Mutations in a minibinder against dihydroneopterin aldolase

The target was dihydroneopterin aldolase from the TACK group.

Target sequence: MREDPARRFFAQDLSDRERAAFEAGIALATLYHQFIGAPLPSTRRGVRALERAMEEAVKQQPYREHVEVHIERGGRRGRRGPYGYGSLTGEALRARVVVRYGRARVYAALRYVPELKFPLMYVERVEEC

Starting binder sequence: DRDFLALLFRARARQILRDLLEKVDNGEDDPEIKEELRKLFEQFKKIAERSGAVDPNQIDQMETTVDTLLEAL

The predicted pose of the binder on its target:
């Protein structure tokens, strides 16, 4: 059963796997673009609150079964700013999303890859359900 | 001028987030502060919606972020 009013705008032969991967990419890109540069809390409580808020904000869109955010606080001592506050950077942001569309489930991740010097978004695994 | 309004939205949203996160850091749970921040965001949201310059999905996502942080207070 399909409850996807947008389906008719997509390629007719687009598979569930392809659609799920596309939606996973959008989810990770949304997370990155909305939250990079956000104020970074100074306590563990503050960081956890921000992580949860990011998870909930991204999860509100369809097909997103799970959203997981981890913000690295290591090396934050001496981060610049007149008040000691930092900003969320691509180096500190890790995320995973699980997207289910039809008979496909996609696991995708965002993490800084030191070898590439880049916050990479990528599909880790695709399953049939 | 759409780009300018989008930058203003982002800047204001960041100010609200900073205030919320500082209060979470400090362990504040004052209902009056919570309501004041909710009202401030609602005023900002109305301006962003009326402007037509801000992606409604970005507004919705920021609203969910603010609501979740308010629950942590």
């Amino acid at each position: 059963m399909r409850e996807d009013p947008a389906r008719r705008f997509f390629a007719q032969d687009l598979s569930d796997r392809e659609r799920a991967a596309f939606e996973a990419g959008i989810a990770l890109a949304t997370l990155y673009h909305q939250f990079i540069g956000a104020p970074l809390p100074s306590t563990r409580r503050g960081v956890r609150a921000l992580e949860r808020a990011m998870e909930e904000a991204v999860k509100q869109q369809p097909y997103r079964e799970h959203v997981e955010v981890h913000i690295e606080r290591g090396g934050r001592r001496g981060r610049r700013g007149p008040y000691g506050y930092g900003s969320l950077t691509g180096e500190a942001l890790r995320a995973r999303v699980v997207v289910r569309y039809g008979r496909a489930r996609v696991y995708a991740a965002l993490r800084y890859v030191p070898e590439l010097k880049f916050p990479l978004m990528y599909v880790e695994r695709v399953e049939e359900c | 001028d759409r780009d300018f309004l989008a930058l203003l939205f982002r800047a204001r949203a960041r100010q609200i987030l900073r205030d919320l996160l500082e209060k979470v850091d400090n362990g504040e749970d004052d209902p009056e502060i919570k309501e004041e921040l909710r009202k401030l965001f609602e005023q900002f949201k109305k301006i962003a919606e009326r402007s037509g310059a801000v992606d409604p999905n970005q507004i919705d996502q920021m609203e969910t972020t603010v609501d979740t942080l308010l629950e942590a207070l």

All structures were generated by computation, and the effects on binding were predicted from those models rather than measured.

In the L69M variant of the binder, predicted recognition of the target was far poorer. Leu69, in helix 3, had rested against Ala49 and Ala53 on a target helix. With methionine there, the binder could not be placed reliably, leaving no new contacts to examine. A branched leucine may suit this alanine surface better than a longer, more flexible chain. The starting sequence remained the template, meaning the best design so far and the basis for the next.

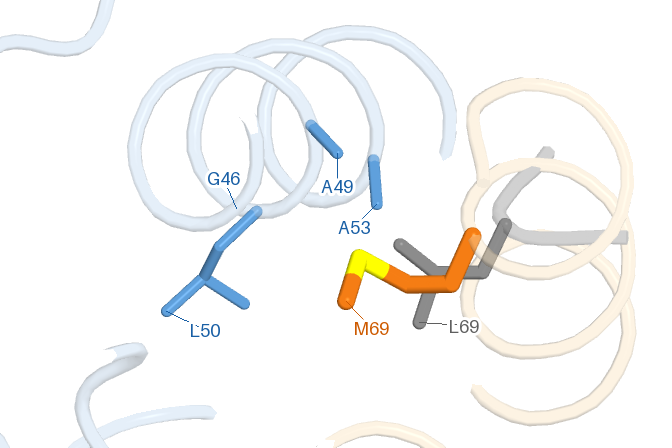
L69M beside target Ala49, Leu50 and Ala53, with the old side chain in gray, the new one in orange and the target's residues in blue. Dashes in these pictures mark polar contacts in a single prediction; the discussion ignores those that don't recur across predictions.

The R10Y variant probably bound much less strongly than the template and was set aside. Arg10, in binder helix 1, had only grazed target His33, yet the tyrosine design had no dependable docked structure. So slight an original contact did not explain so large an effect.

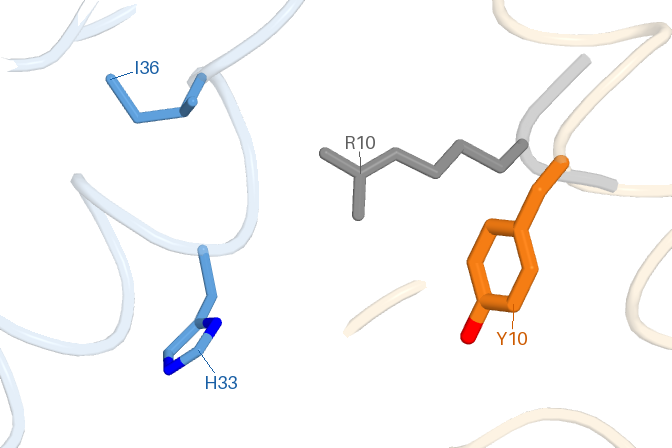
R10Y near target His33 and Ile36.

V24W in helix 1 gave what was likely a far poorer binder than the template. Val24 had lain against target Arg45 and formed a backbone hydrogen bond with it. No trustworthy complex emerged with tryptophan, perhaps because its indole ring was too bulky for a spot where the two chains came so close. Valine stayed.

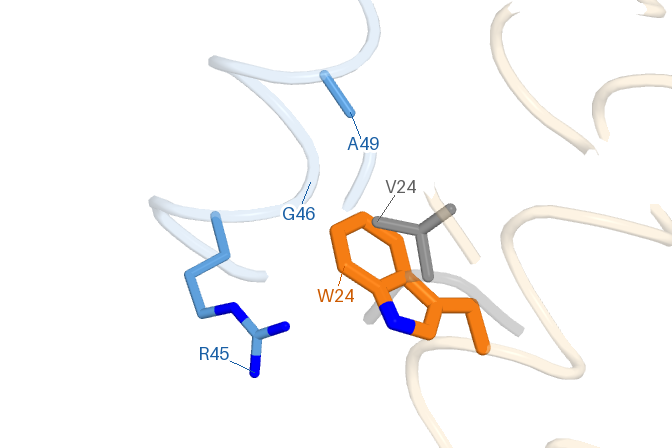
V24W with target Arg45, Gly46 and Ala49.

For T64S, the predicted outcome was much looser binding than the template's. Thr64, in binder helix 3, had touched target Glu56 and Ala57 while hydrogen bonding to target Gln60. The serine design's position on the target was uncertain, and it was dropped. Serine keeps the hydroxyl but lacks threonine's methyl group, which suggested that the methyl supplied useful packing or held the hydroxyl in place.

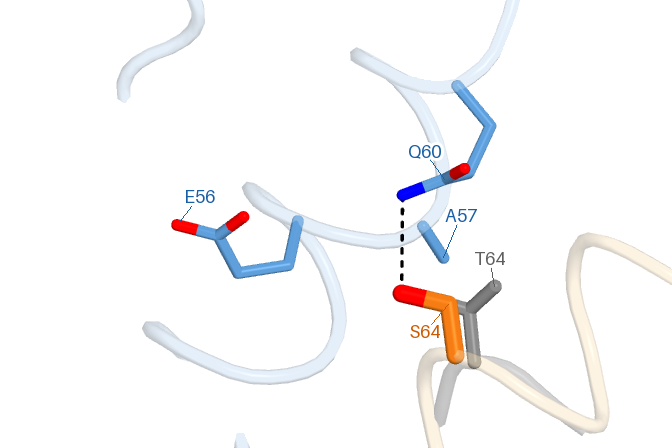
T64S with target Glu56, Ala57 and Gln60.

In the V24I variant, modelled recognition of the target was better. Ile24 still leaned on target Arg45, although the backbone hydrogen bond was absent from this model, and it now reached target Ala49 too. Next to it, binder Asp25 gained a hydrogen bond to target Tyr85. Taken with the tryptophan result, this suggested room for a slightly larger aliphatic side chain but not for a big ring. The V24I design became the template.

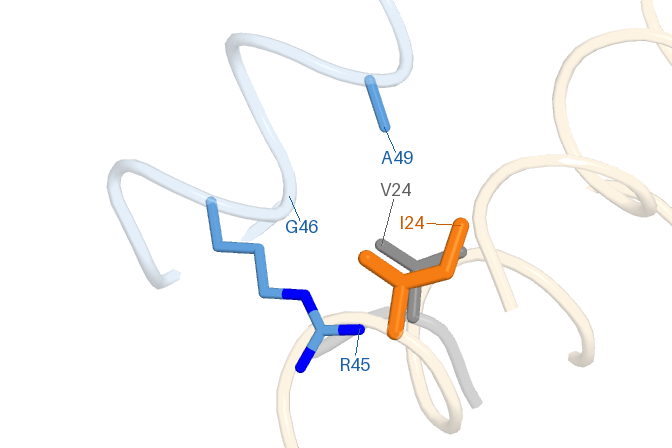
V24I with target Arg45, Gly46 and Ala49.

The Q58E variant probably bound about as strongly as the new template. Gln58, in binder helix 3, had made a backbone hydrogen bond with target Gln34, whereas Glu58 only brushed that residue. Apparently neither the reduced contact nor the added negative charge had much net effect. The template kept its glutamine.

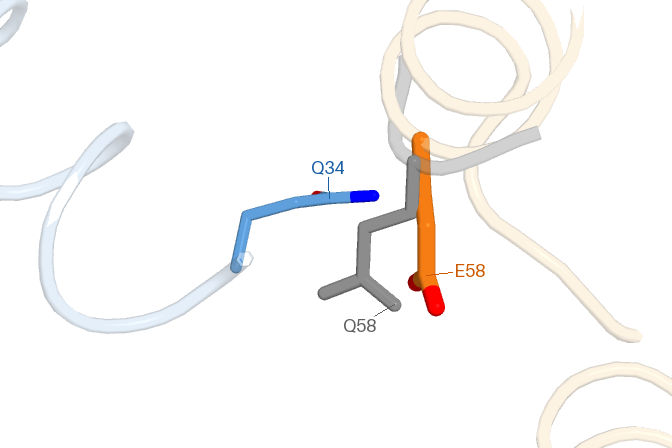
Q58E beside target Gln34.

R14F in helix 1 gave what was likely a far better binder than the template. Arg14 had hydrogen bonded to the target backbone at Gln34, Ile36 and Gly37 and touched Ala38. Phe14 gave up those bonds and spread across target Phe35, Gly37, Ala38 and Pro39, where a helix runs into a loop. Elsewhere, binder Arg10 picked up a hydrogen bond to the backbone of target Ile36, and binder Met62 met target Gln34. A flat ring plausibly suited this largely nonpolar stretch, and it costs less to remove from water than a charged group. This design, carrying V24I and R14F, became the template.

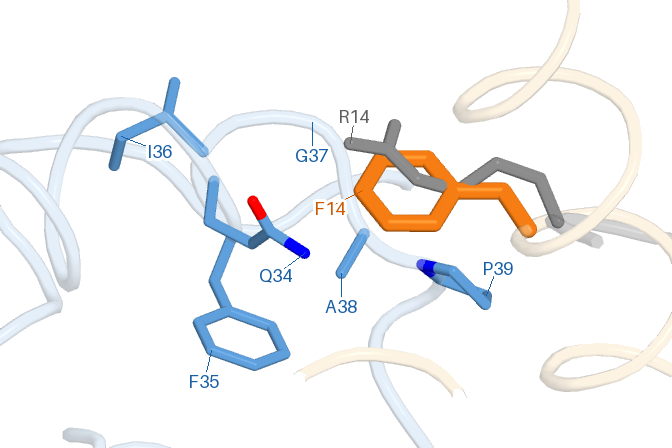
R14F along the target segment from Gln34 to Pro39.

For Q58E, now made on the Phe14 template, the predicted outcome was binding on par with that template. This time glutamate reproduced both the packing and the backbone hydrogen bond that glutamine made with target Gln34, and binder Arg10 added a bond to the backbone of target His33. The similar shapes of glutamine and glutamate may have made them interchangeable here. The template was unchanged.

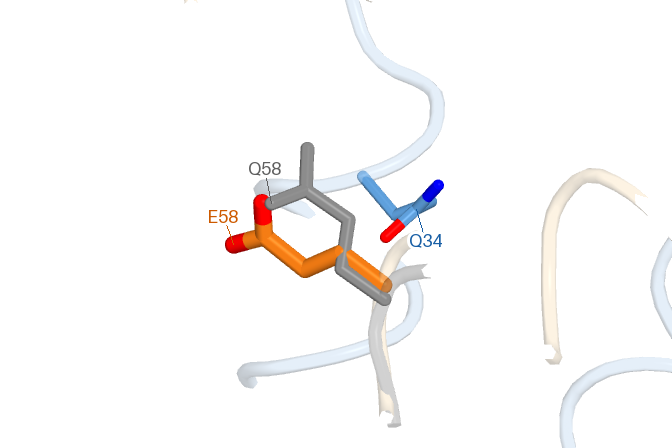
Q58E beside target Gln34.

In the F14V variant, computed recognition of the target was far poorer. Of the target patch that the ring had covered, Val14 reached only Pro39. Binder Met62 also parted from target Gln34, and binder Thr65 from target Ala53. Being hydrophobic was apparently not enough at position 14, where the side chain also seemed to need the breadth to span the patch. Phe14 was retained.

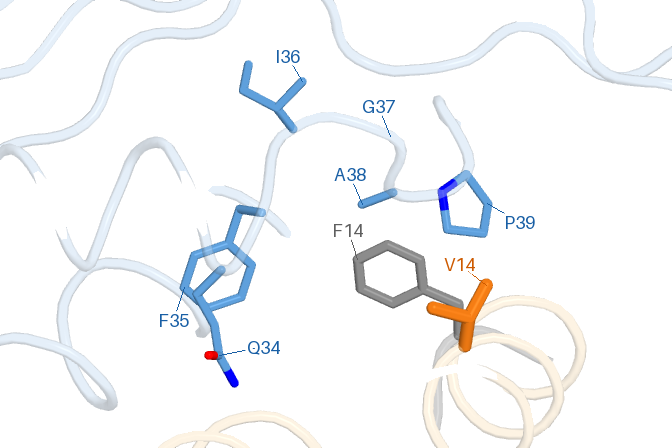
F14V along the target segment from Gln34 to Pro39.

The Q58R variant probably bound much less strongly and was not carried forward. Binder Arg58 still touched target Gln34 but lacked the backbone hydrogen bond. That loss alone was a weak explanation, since the first Q58E design had lost the same bond without a clear penalty. Arginine's length or positive charge may have been responsible, though the contacts did not show how.

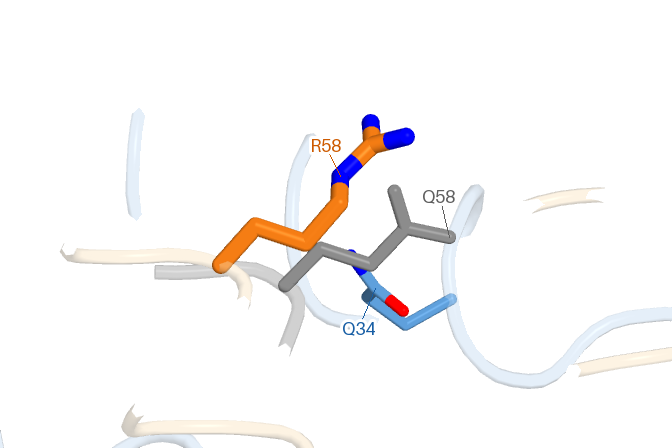
Q58R beside target Gln34.

F14H, R18M and L69F together gave what was likely a far poorer binder than the template. Beforehand, binder Phe14 had covered the target patch around Phe35 and Pro39, Arg18 in the same helix had lain on target Pro39, and binder Leu69 had met target Ala49 and Ala53. The variant yielded no reliable binding arrangement and was discarded. A smaller, more polar ring at 14 or a bulkier residue at 69 could have disturbed the fit, as could the change at 18, but their effects could not be separated.

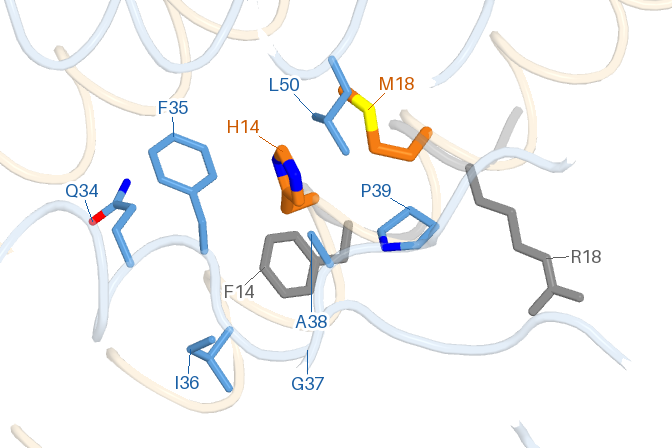
F14H and R18M, with the variant laid onto the template's pose, near target Phe35, Gly37, Ala38, Pro39 and Leu50.

For the combination of R10N, L21R and Q58K, the predicted outcome was much looser binding. In the template, Arg10 had bonded to the backbone of target Gln34 and Ile36, and binder Gln58 had also engaged Gln34. Leu21, in binder helix 1, had nestled among target Pro39, Pro41 and Leu50. The variant could not be positioned with any certainty. Putting a charged arginine into that nonpolar cluster was a plausible cause, but so were the shorter reach at 10 and the positive charge at 58. None of these mutations was kept.

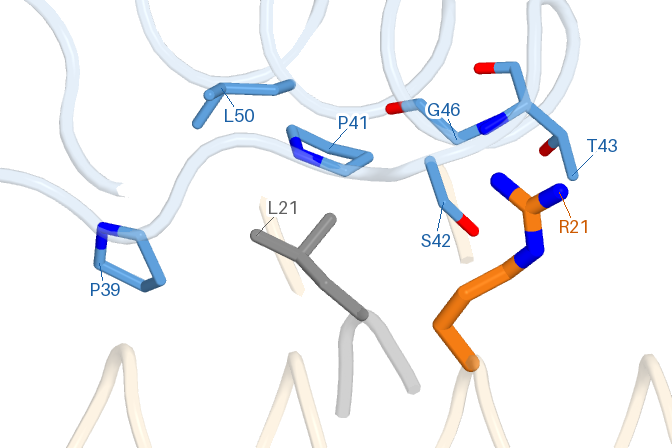
L21R, with the variant laid onto the template's pose, near target Pro39, Pro41 and Leu50.

In the L17Q variant, recognition of the target was predicted to be far poorer. Leu17, in binder helix 1, had pressed against target Pro39, while glutamine merely skimmed Ala38 and Pro39. Binder Thr65 lost its contact with target Ala53, and a new bond from binder Arg10 to the backbone of target His33 evidently did not compensate. A proline ring offers an amide no hydrogen bonding partner, which may be why the nonpolar residue fared better. Leu17 stayed.

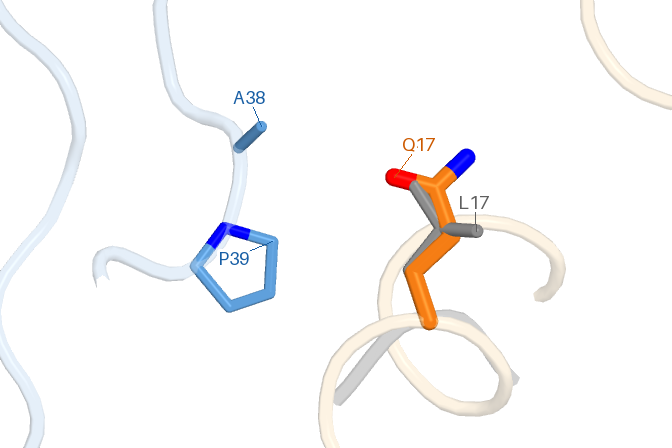
L17Q with target Ala38 and Pro39.

The R10F variant probably bound much less strongly than the template. Phenylalanine could not replace the hydrogen bonds from binder Arg10 to the backbone of target Gln34 and Ile36, and it hardly reached Gln34. New bonds appeared from binder Asp25 to the backbone of target Gly46 and from binder Gln61 to target Gln34, but they did not rescue the design, which was dropped. Together with R10Y, this suggested that position 10, unlike position 14 a helical turn away, suited a flexible hydrogen bond donor better than an aromatic ring.

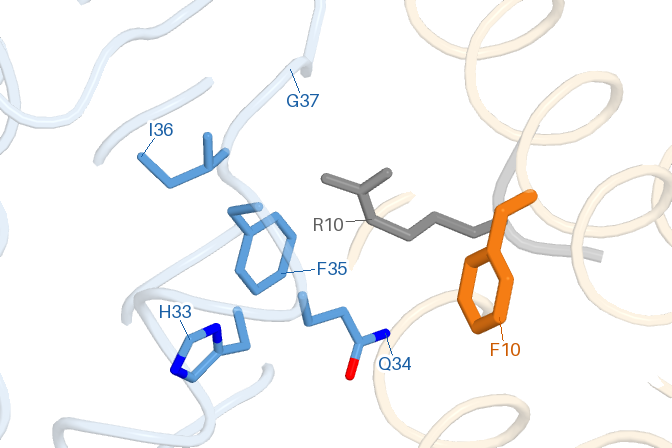
R10F along the target segment from His33 to Gly37.

R10K, Q58E and Q61L together gave what was likely a better binder than the template. Lys10 bonded to the target backbone at His33 and Gln34, where arginine had used Gln34 and Ile36, and Glu58 preserved glutamine's contacts with target Gln34. In binder helix 3, Gln61 had packed only against target Ala57, whereas Leu61 settled among target Thr30, Gln34, Ala57 and Val58. Contacts of binder Met62 with target Gln34 and of binder Thr65 with target Ala53 were lost.

Leucine's broader nonpolar packing was a plausible source of the gain, especially as Q58E alone had been neutral. However, neither Q61L nor R10K was tried singly, so the credit belonged to the set. All three mutations entered the template.

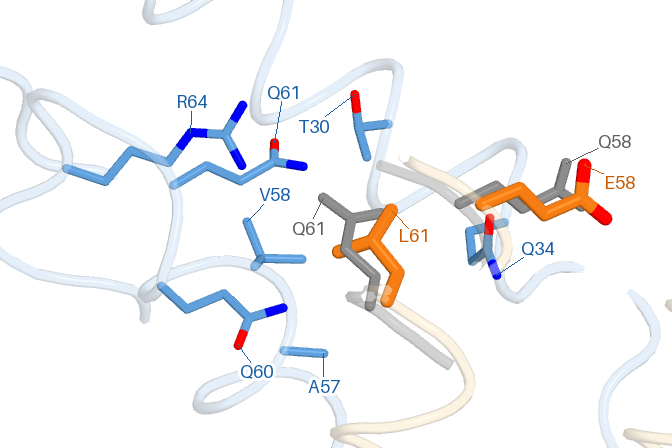
Q61L and Q58E in the binder, with target Thr30, Gln34, Ala57 and Val58.

For L17K, the predicted outcome was much looser binding than the template's. Binder Leu17 had still been resting on target Pro39, and with lysine in its place no credible complex was obtained. As with glutamine, a polar end group seemed ill matched to the proline surface. The template kept its leucine.

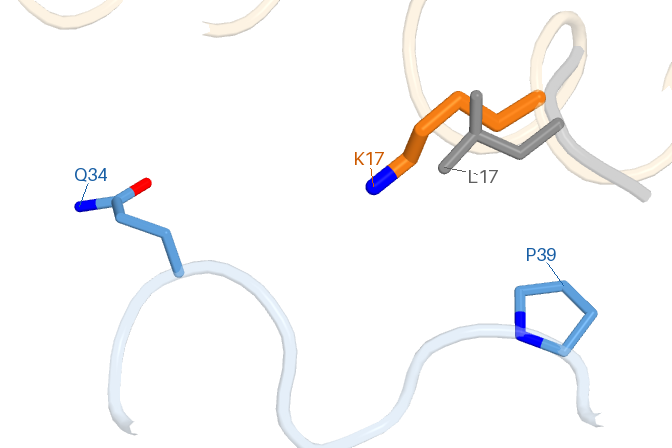
L17K with target Gln34 and Pro39.

The best design overall carried R10K, R14F, V24I, Q58E and Q61L. It was predicted to bind far better than the starting sequence, and its interface was modelled with confidence.

Final binder sequence: DRDFLALLFKARAFQILRDLLEKIDNGEDDPEIKEELRKLFEQFKKIAERSGAVDPNEIDLMETTVDTLLEAL

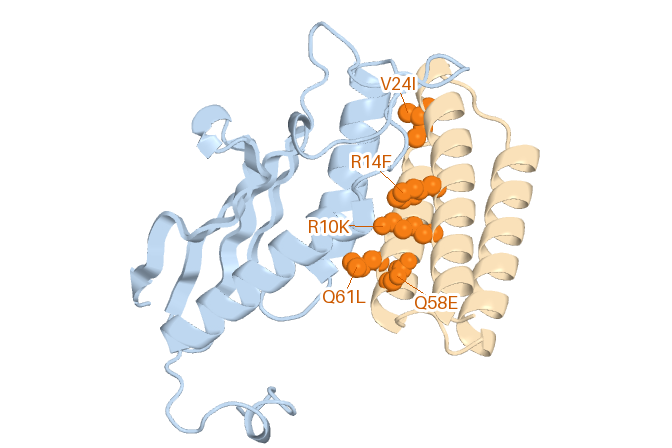
The whole final complex, with the target in pale blue, the binder in pale orange and the side chains that differ from the start as orange spheres.

Along binder helix 1, the predictions favored a nonpolar face over the target loop containing Pro39 and Pro41. Position 14 did best with phenylalanine, broad enough to extend from target Phe35 to Pro39, position 17 with leucine, and position 24 with isoleucine reaching target Arg45 and Ala49. Binder Arg18 and Leu21 added to this packing, though neither was varied alone. Hydrogen bonds flanked the face: at one end a long, flexible donor, lysine or arginine at 10, met the target backbone around Gln34, and at the other the unvaried Asp25 met target Ser42 and Thr43.

Along binder helix 3, the predictions favored branched side chains of modest size against the target's helices. These were threonine at 64 beside target Ala57 and Gln60, leucine at 69 over target Ala49 and Ala53, and, as part of a combined change, leucine at 61 between target Thr30 and Val58. Position 58 accepted glutamine or glutamate. The predictions argued against aromatic rings at 10, a small side chain or arginine at 14, polar or charged residues at 17, tryptophan at 24 and arginine at 58. Even the seemingly mild changes to serine at 64 and methionine at 69 carried large predicted costs.